Q: The target is a bacterial CENP-V/GFA domain-containing protein.

Its sequence: MNHSLEGSCQCGEVHYQIKGEPLVLYRCHCTECQKQSGSGFGMSMWVRNDDFKILRGSLKHFQRTADSGGKMECFFCGNCGVRIYHKTLNKKRDYIVLKPGTLHNTQALQPTADIWLKSKQAWFVPPDETDHFEGPPDFKEFLET

The starting minibinder: SRRERLMYLFLAQVDAMTREEYEKAVEELMSHLSEKDRAEVEEFAEENDYERFLVMKEIMTKLIKAKQ

This is the structural model for those sequences.
Amino acid sequence: MNHSLEGSCQCGEVHYQIKGEPLVLYRCHCTECQKQSGSGFGMSMWVRNDDFKILRGSLKHFQRTADSGGKMECFFCGNCGVRIYHKTLNKKRDYIVLKPGTLHNTQALQPTADIWLKSKQAWFVPPDETDHFEGPPDFKEFLET
Amino acid sequence: SRRERLMYLFLAQVDAMTREEYEKAVEELMSHLSEKDRAEVEEFAEENDYERFLVMKEIMTKLIKAKQ
Repeated sequence: MNHSLEGSCQCGEVHYQIKGEPLVLYRCHCTECQKQSGSGFGMSMWVRNDDFKILRGSLKHFQRTADSGGKMECFFCGNCGVRIYHKTLNKKRDYIVLKPGTLHNTQALQPTADIWLKSKQAWFVPPDETDHFEGPPDFKEFLET
Repeated sequence: SRRERLMYLFLAQVDAMTREEYEKAVEELMSHLSEKDRAEVEEFAEENDYERFLVMKEIMTKLIKAKQ
């Protein structure tokens, strides 16, 4: 995307804007993402810090520790509870993880990957066109790229 | 690019691992390194640190070239 997009929480108190191309857009089928979304999977869109800004309102946050041990801050609307994004506390990761269902126009969203398929809900059949990952990454493939 | 997207997906998969899975994966990678190279990687002490995995990749690339 070469233009800006806007989104908001459910009650409308928080508005945000993203610019440029997202780093990645995927579905995560792990059980933590199912719990967070209250759904079959979570969707995550990674956006560089400089490409994301809050236009109005403010978010509350809480800190959680990922199962791997990494710490993250989860940002949500204090009035309606909608999660907008999270970020890791690792300062070298220069991006936020947006919940793209909060964008005002979601019809054009095209996830390119499905990760953690080993715990997907049984009814879900991942589209053929996404990259499919079962669980932990292929470290040999990472080293060879 | 596709290469960059795959790199971010690698990090997303690492972020979804349990602590046990993460420790096992790190130990498997470290098992291919000399004591000296392990010490260098351990200087990047944050678990799940993207930089730590990049350093491991650079070291492993050097080892592969040195054997040719």

A: Every structure here is computer-generated, and every effect on binding is a prediction from scoring those models, not a measurement.

Q: The first round is R2K/T18H. Binder R2 forms a salt bridge with target D131, and binder T18 grazes target D67 and S68. What happens?

A: The variant scores level with the starting design, which remains the parent. K2 loses the salt bridge, while H18 hydrogen-bonds to target D67. The loss and gain may cancel, or both may matter little.

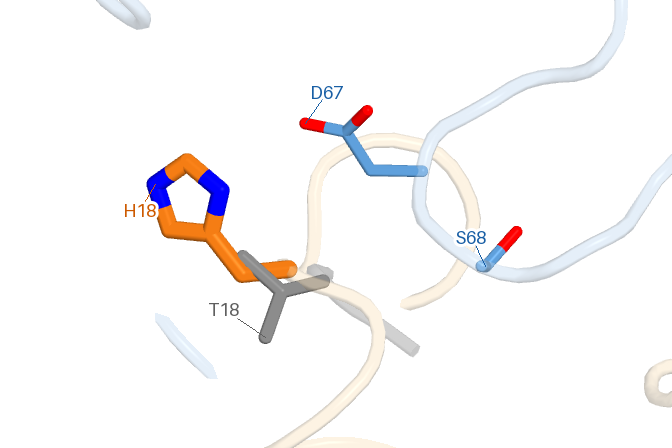
T18H beside target D67 and S68, with the old side chain gray, the new one orange and target residues blue. In every panel, a dashed line is a polar contact in that particular model; only those that persist from model to model count as bonds in the text.

Q: What about E47L, in the binder's third helix, where the glutamate has no lasting contact with the target?

A: The score is essentially unchanged, so the parent stays. L47 only brushes target K92, probably too lightly for a hydrophobic side chain to help.

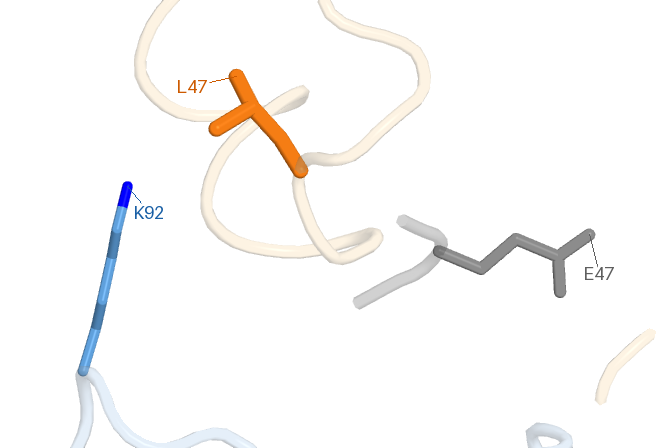
E47L near target K92, with the old binder overlaid on the new pose.

Q: A16F enlarges a residue in the binder's first helix that rests against target W116. How does it fare?

A: It outperforms the parent in silico and replaces it. F16 reaches target C28 and C30 as well as W116, apparently filling hydrophobic space that alanine leaves empty. The pose also shifts: binder F53 gains target W46, R93 and Y95, while binder M17 loses S68, W116 and P136. The benefit may therefore extend beyond the ring itself.

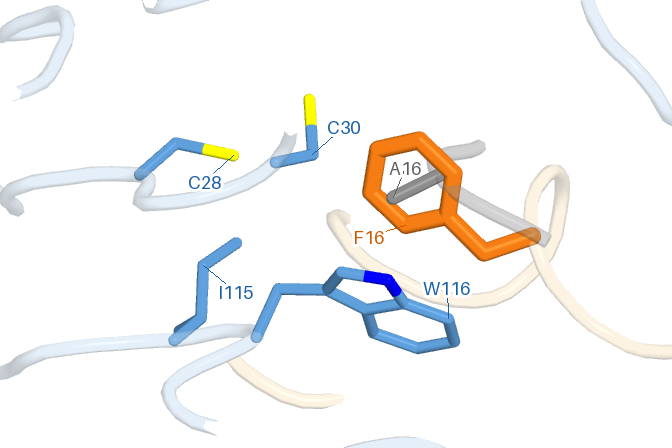
A16F among target C28, C30, I115 and W116.

Q: Next is M60I, in the binder's fourth helix. The methionine lies against target F139 and F142.

A: This scores far below the parent and is dropped. No reliable complex emerges, so any reason is a guess, but a branched side chain may fit these rings less well than flexible methionine.

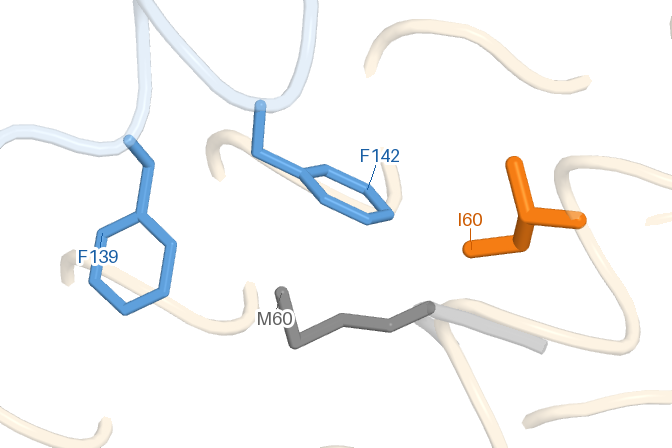
M60I by target F139 and F142, with the variant overlaid on the earlier design's pose.

Q: And M60L, putting leucine against the same target rings?

A: It also underperforms badly in silico, with no dependable pose. Leucine suits helices well, so the shared problem is more likely the loss of methionine's long, unbranched shape. M60 stays.

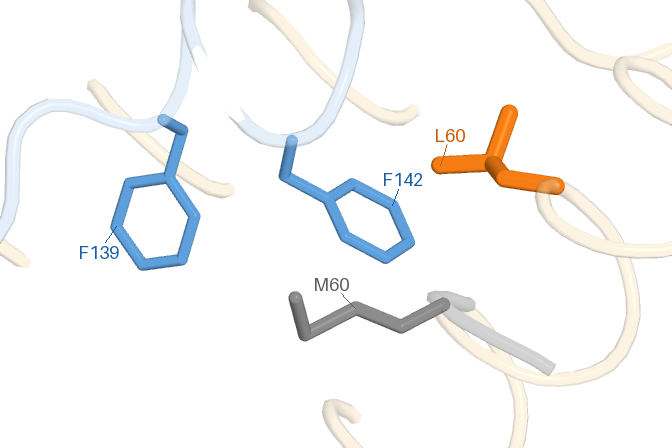
M60L by target F139 and F142, with the variant superimposed on the earlier design's pose.

Q: F16Y adds a hydroxyl to the binder ring that touches target C28, C30 and W116. What does that do?

A: The score falls far below the parent's, and the binder's placement becomes uncertain. The site may lack room for the hydroxyl, or a partner to compensate for burying it. Phenylalanine is kept.

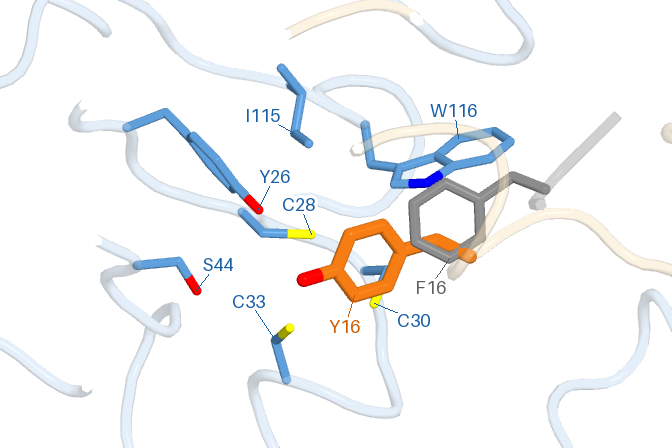
F16Y with target Y26, C28, C30, I115 and W116.

Q: Now F10A/Q13E, both in the first helix. Binder F10 contacts target F133, P137, F139 and F142, and binder Q13 meets target I115 and P137.

A: The pair underperforms heavily in silico, gives no trustworthy pose and is discarded. Removing a large ring or placing a charge beside nonpolar residues could each be costly; this round cannot separate them.

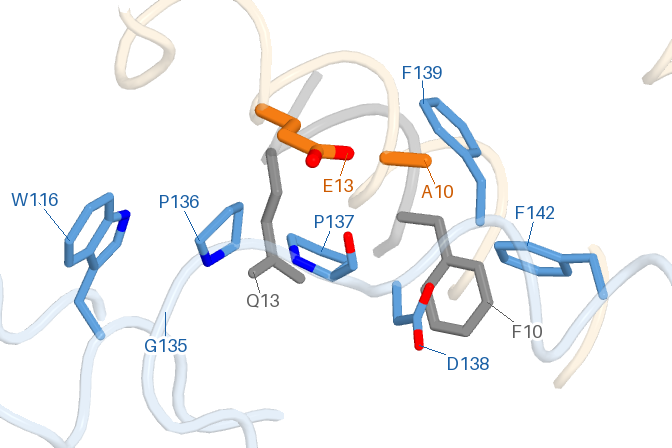
F10A/Q13E near target W116, P137, F139 and F142.

Q: What of F16I/K67G? Binder F16 sits against target C28, C30 and W116, and binder K67 hydrogen-bonds to the backbone of target L143.

A: It roughly ties with the parent, which is retained. I16 keeps only W116, and G67 loses its target contact. Those contacts seem dispensable in this combination, though they don't explain why the score holds.

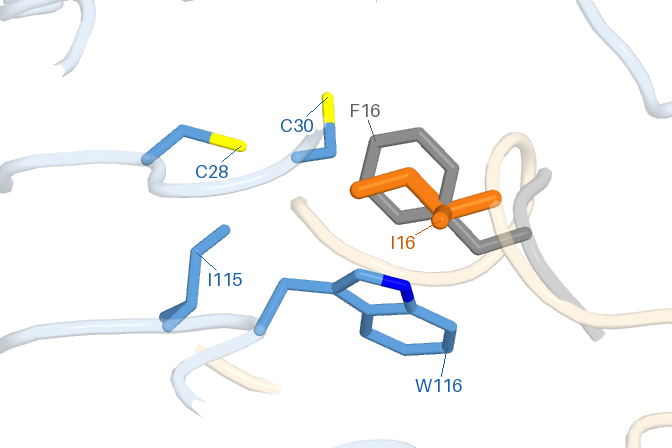
F16I among target C28, C30, I115 and W116.

Q: How does F10A do alone, taking the ring away from target F133, P137, F139 and F142?

A: It scores far below the parent, again without a credible complex, and is rejected. This substitution is thus enough to account for the earlier pair's drop, leaving Q13E unresolved. Alanine probably leaves a cavity amid the target's rings.

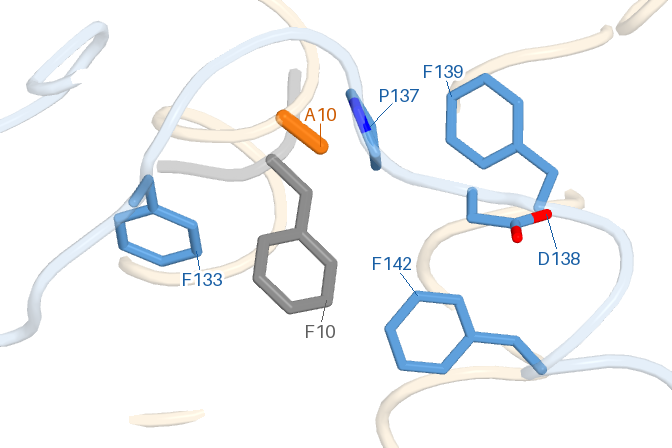
F10A facing target F133, P137, F139 and F142.

Q: Consider E51D/V55T. Binder E51, in a loop, makes a salt bridge with target R93, while V55, in the fourth helix, has no persistent target contact.

A: This one scores above the parent and takes its place. D51 keeps the salt bridge and adds a hydrogen bond to target N90, and binder L9 picks up target D131. The shorter acid may be better placed among these polar residues. T55 stays clear of the target, but its contribution can't be excluded.

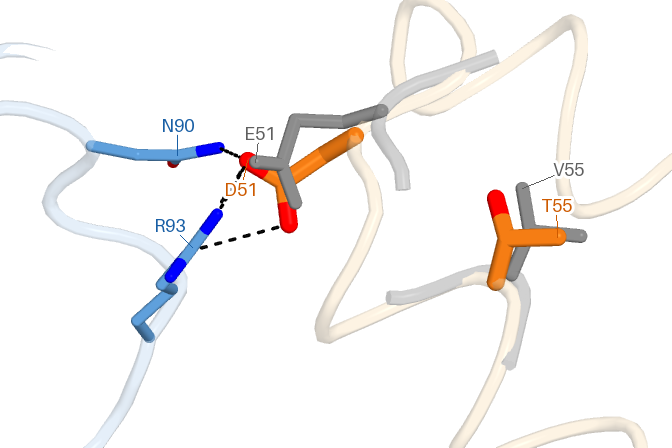
E51D/V55T with target N90 and R93.

Q: Then comes F10L/V14I/A66I. Binder F10 nestles among target F133, P137, F139 and F142, V14 skims target S68, and A66 has no stable contact.

A: Together they outperform the parent in silico, and all are carried forward. L10 retains the target's phenylalanines but not P137, I14 reaches target F139, and I66 remains off the interface. Binder M17 also gains F139, while binder R2 loses its salt bridges. Better hydrophobic packing around F139 is a plausible reason, though no single substitution can be credited.

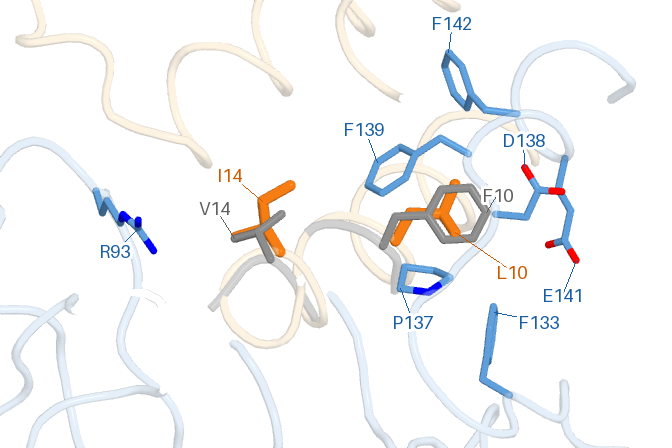
F10L/V14I near target F133, P137, F139 and F142.

Q: E47K/R52K is next. Binder E47 now has a backbone hydrogen bond to target K92, and binder R52 lightly touches target S68 and R93.

A: The variant scores far below the parent, with no convincing pose, and is set aside. A lysine at 47 might repel target K92 and R93, but the loss of the arginine could also matter.

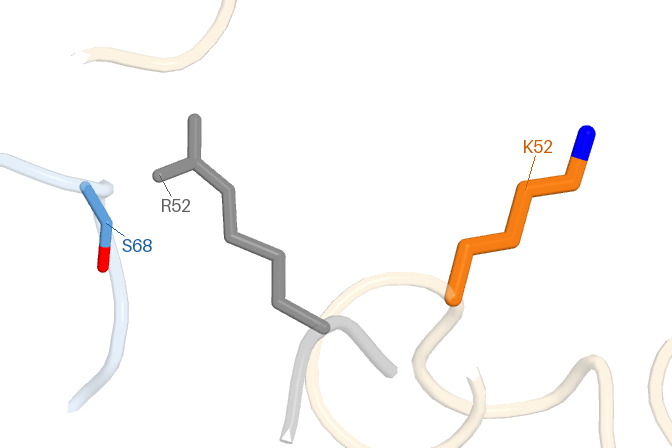
R52K near target S68, with the variant overlaid on the earlier design's pose.

Q: What follows from L6N/M7E/E21W? Binder L6 lies against target E141, F142 and T145, M7 grazes F142, and E21, in the second helix, contacts target P136.

A: A steep drop below the parent, which stays. The complex can't be placed reliably. Polar residues at 6 and 7 may undo the nonpolar cover over target F142, although the bulky tryptophan is another suspect.

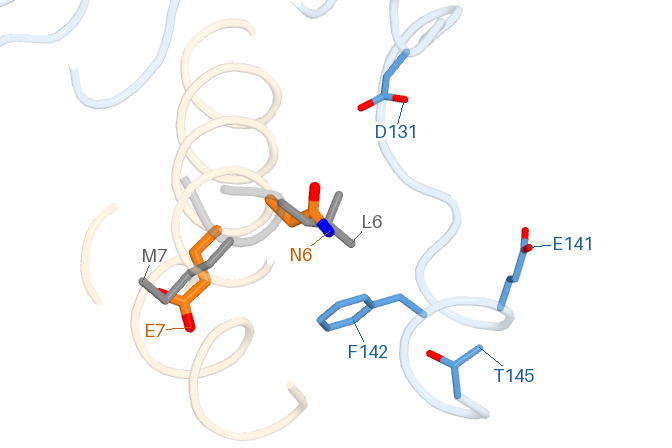
L6N/M7E near target D131, E141, F142 and T145.

Q: And A25Q, where the binder's second helix meets target F139?

A: It scores on a par with the parent and isn't adopted. Q25 still touches F139 and hydrogen-bonds to its backbone, while binder E47 loses its bond to target K92. There seems to be room for a longer side chain, without net benefit.

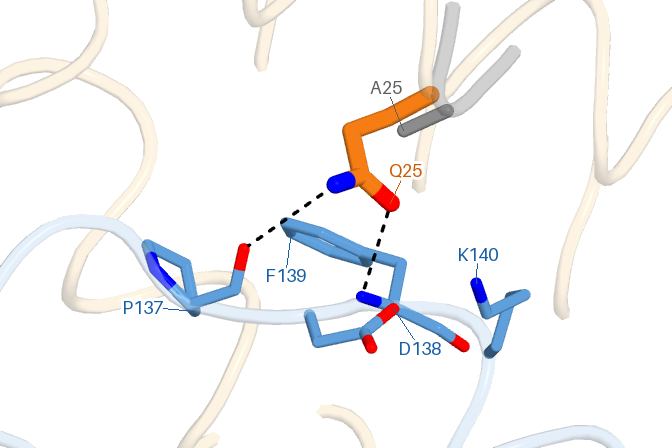
A25Q beside target P137, D138, F139 and K140.

Q: How about M7P/F16L/E28D? Binder M7 brushes target F142, F16 rests on target C30 and W116, and E28 leans against target K140.

A: In silico, the set underperforms by a wide margin and is dropped. L16 touches target C28, C30, I115 and W116, but P7 and D28 lose contact, and binder R3 lets go of target F142 and T145. Since isoleucine at 16 is tolerated in an earlier round, a helix distorted by proline is the likelier cause, though it isn't isolated.

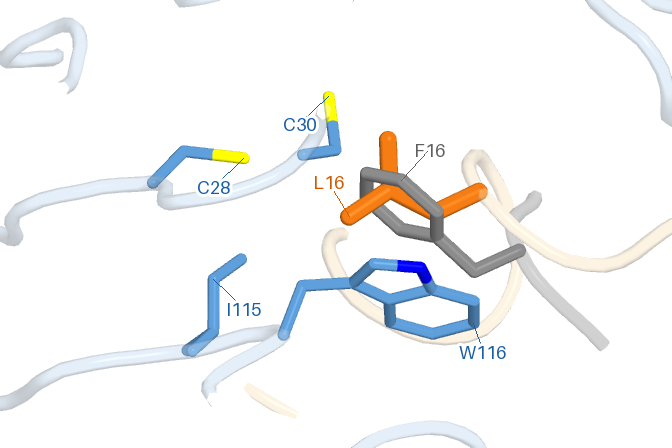
F16L among target C28, C30, I115 and W116.

Q: Take Y8F/E21R/E28S. Binder Y8 touches target L23 and hydrogen-bonds to target R48, while binder E21 and E28 contact target P136 and K140, respectively.

A: It scores well below the parent, a large loss with no dependable pose, so nothing is kept. Phenylalanine lacks the hydroxyl that probably engages R48, and the other substitutions make the binder more positive near target K140. Either could contribute.

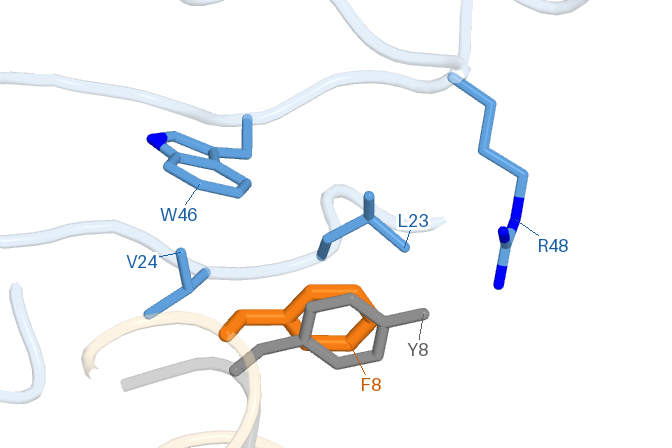
Y8F with target L23, V24, W46 and R48.

Q: What does L6I/A25V/I64V do? Binder L6 contacts target E141, F142 and T145, A25 meets target F139, and I64 meets F142.

A: It scores below the parent, which stands. I6 loses T145, while V25 and V64 keep their partners. Elsewhere, binder I14 loses target F139 and L9 loses F133, despite some new contacts. Branching close to the backbone at 6 and 25 may disturb how the helices settle.

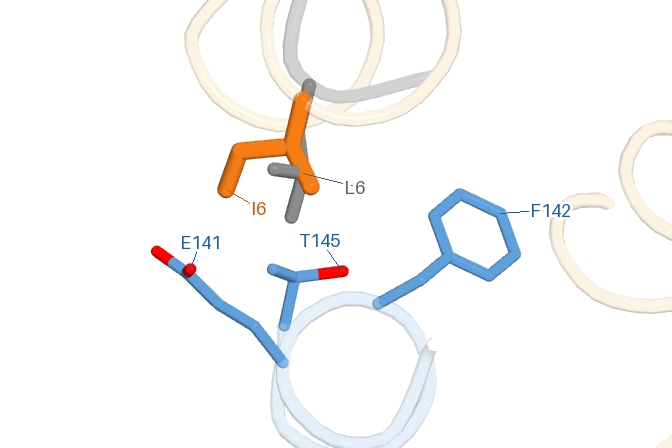
L6I against target E141, F142 and T145.

Q: Now Y8R/K67R. Binder Y8 engages target L23 and R48, and binder K67 just reaches target L143 and T145.

A: This pair underperforms sharply in silico and is rejected. R8 keeps L23 and bonds to its backbone but loses R48, and R67 bonds to the backbone of L143 and T145. Binder L10 and Q13 both lose target F133. New hydrogen bonds apparently don't compensate, and R8 may repel target R48.

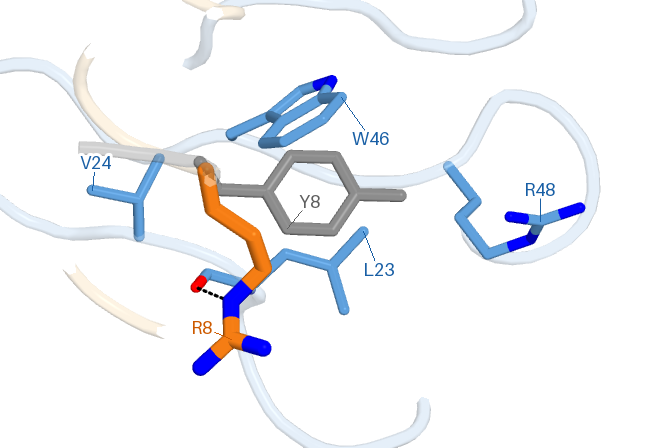
Y8R with target L23, V24, W46 and R48.

Q: What about L10K, where the binder's leucine sits among target F133, F139 and F142?

A: It scores far below the parent and is not kept. K10 retains those neighbors and adds target P137, a hydrogen bond to the D138 backbone and a salt bridge with E141. Despite these contacts, partly burying a charge among aromatic rings is probably costly. With the alanine result, this suggests the site needs hydrophobic bulk.

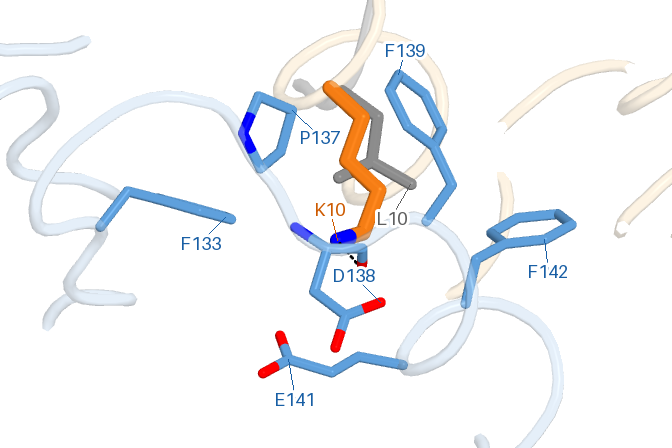
L10K among target F133, P137, D138, F139, E141 and F142.

Q: Which design is best overall?

A: The one carrying F10L/V14I/A16F/E51D/V55T/A66I. It scores far above the start, with a confidently predicted interface.

Its sequence: SRRERLMYLLLAQIDFMTREEYEKAVEELMSHLSEKDRAEVEEFAEENDYDRFLTMKEIMTKLIKIKQ

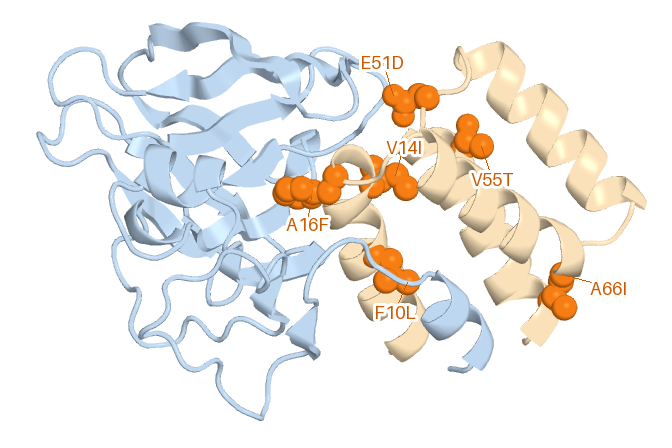
The final complex, with the target pale blue, the binder pale orange and side chains that differ from the start as orange spheres.

Q: What does this target want from a binder?

A: The predictions favor a hydrophobic face around target F133, F139 and F142, with leucine or phenylalanine at binder position 10 and unbranched methionine at 60, supported by L6 and I14. At 16 they favor a sizable nonpolar residue against target W116: phenylalanine improves on alanine, and isoleucine appears tolerated.

Along the polar edge, the best model pairs binder Y8 with target R48, and binder D51 with target N90 and R93, though neither position is tested alone.

The clearest things to avoid are alanine or lysine at 10, tyrosine at 16, and isoleucine or leucine at 60. Combined substitutions also caution against proline in the first helix, polar residues at 6 and 7, and positive charge near target R48 or K92. Extra hydrogen bonds and salt bridges do not by themselves improve predicted binding.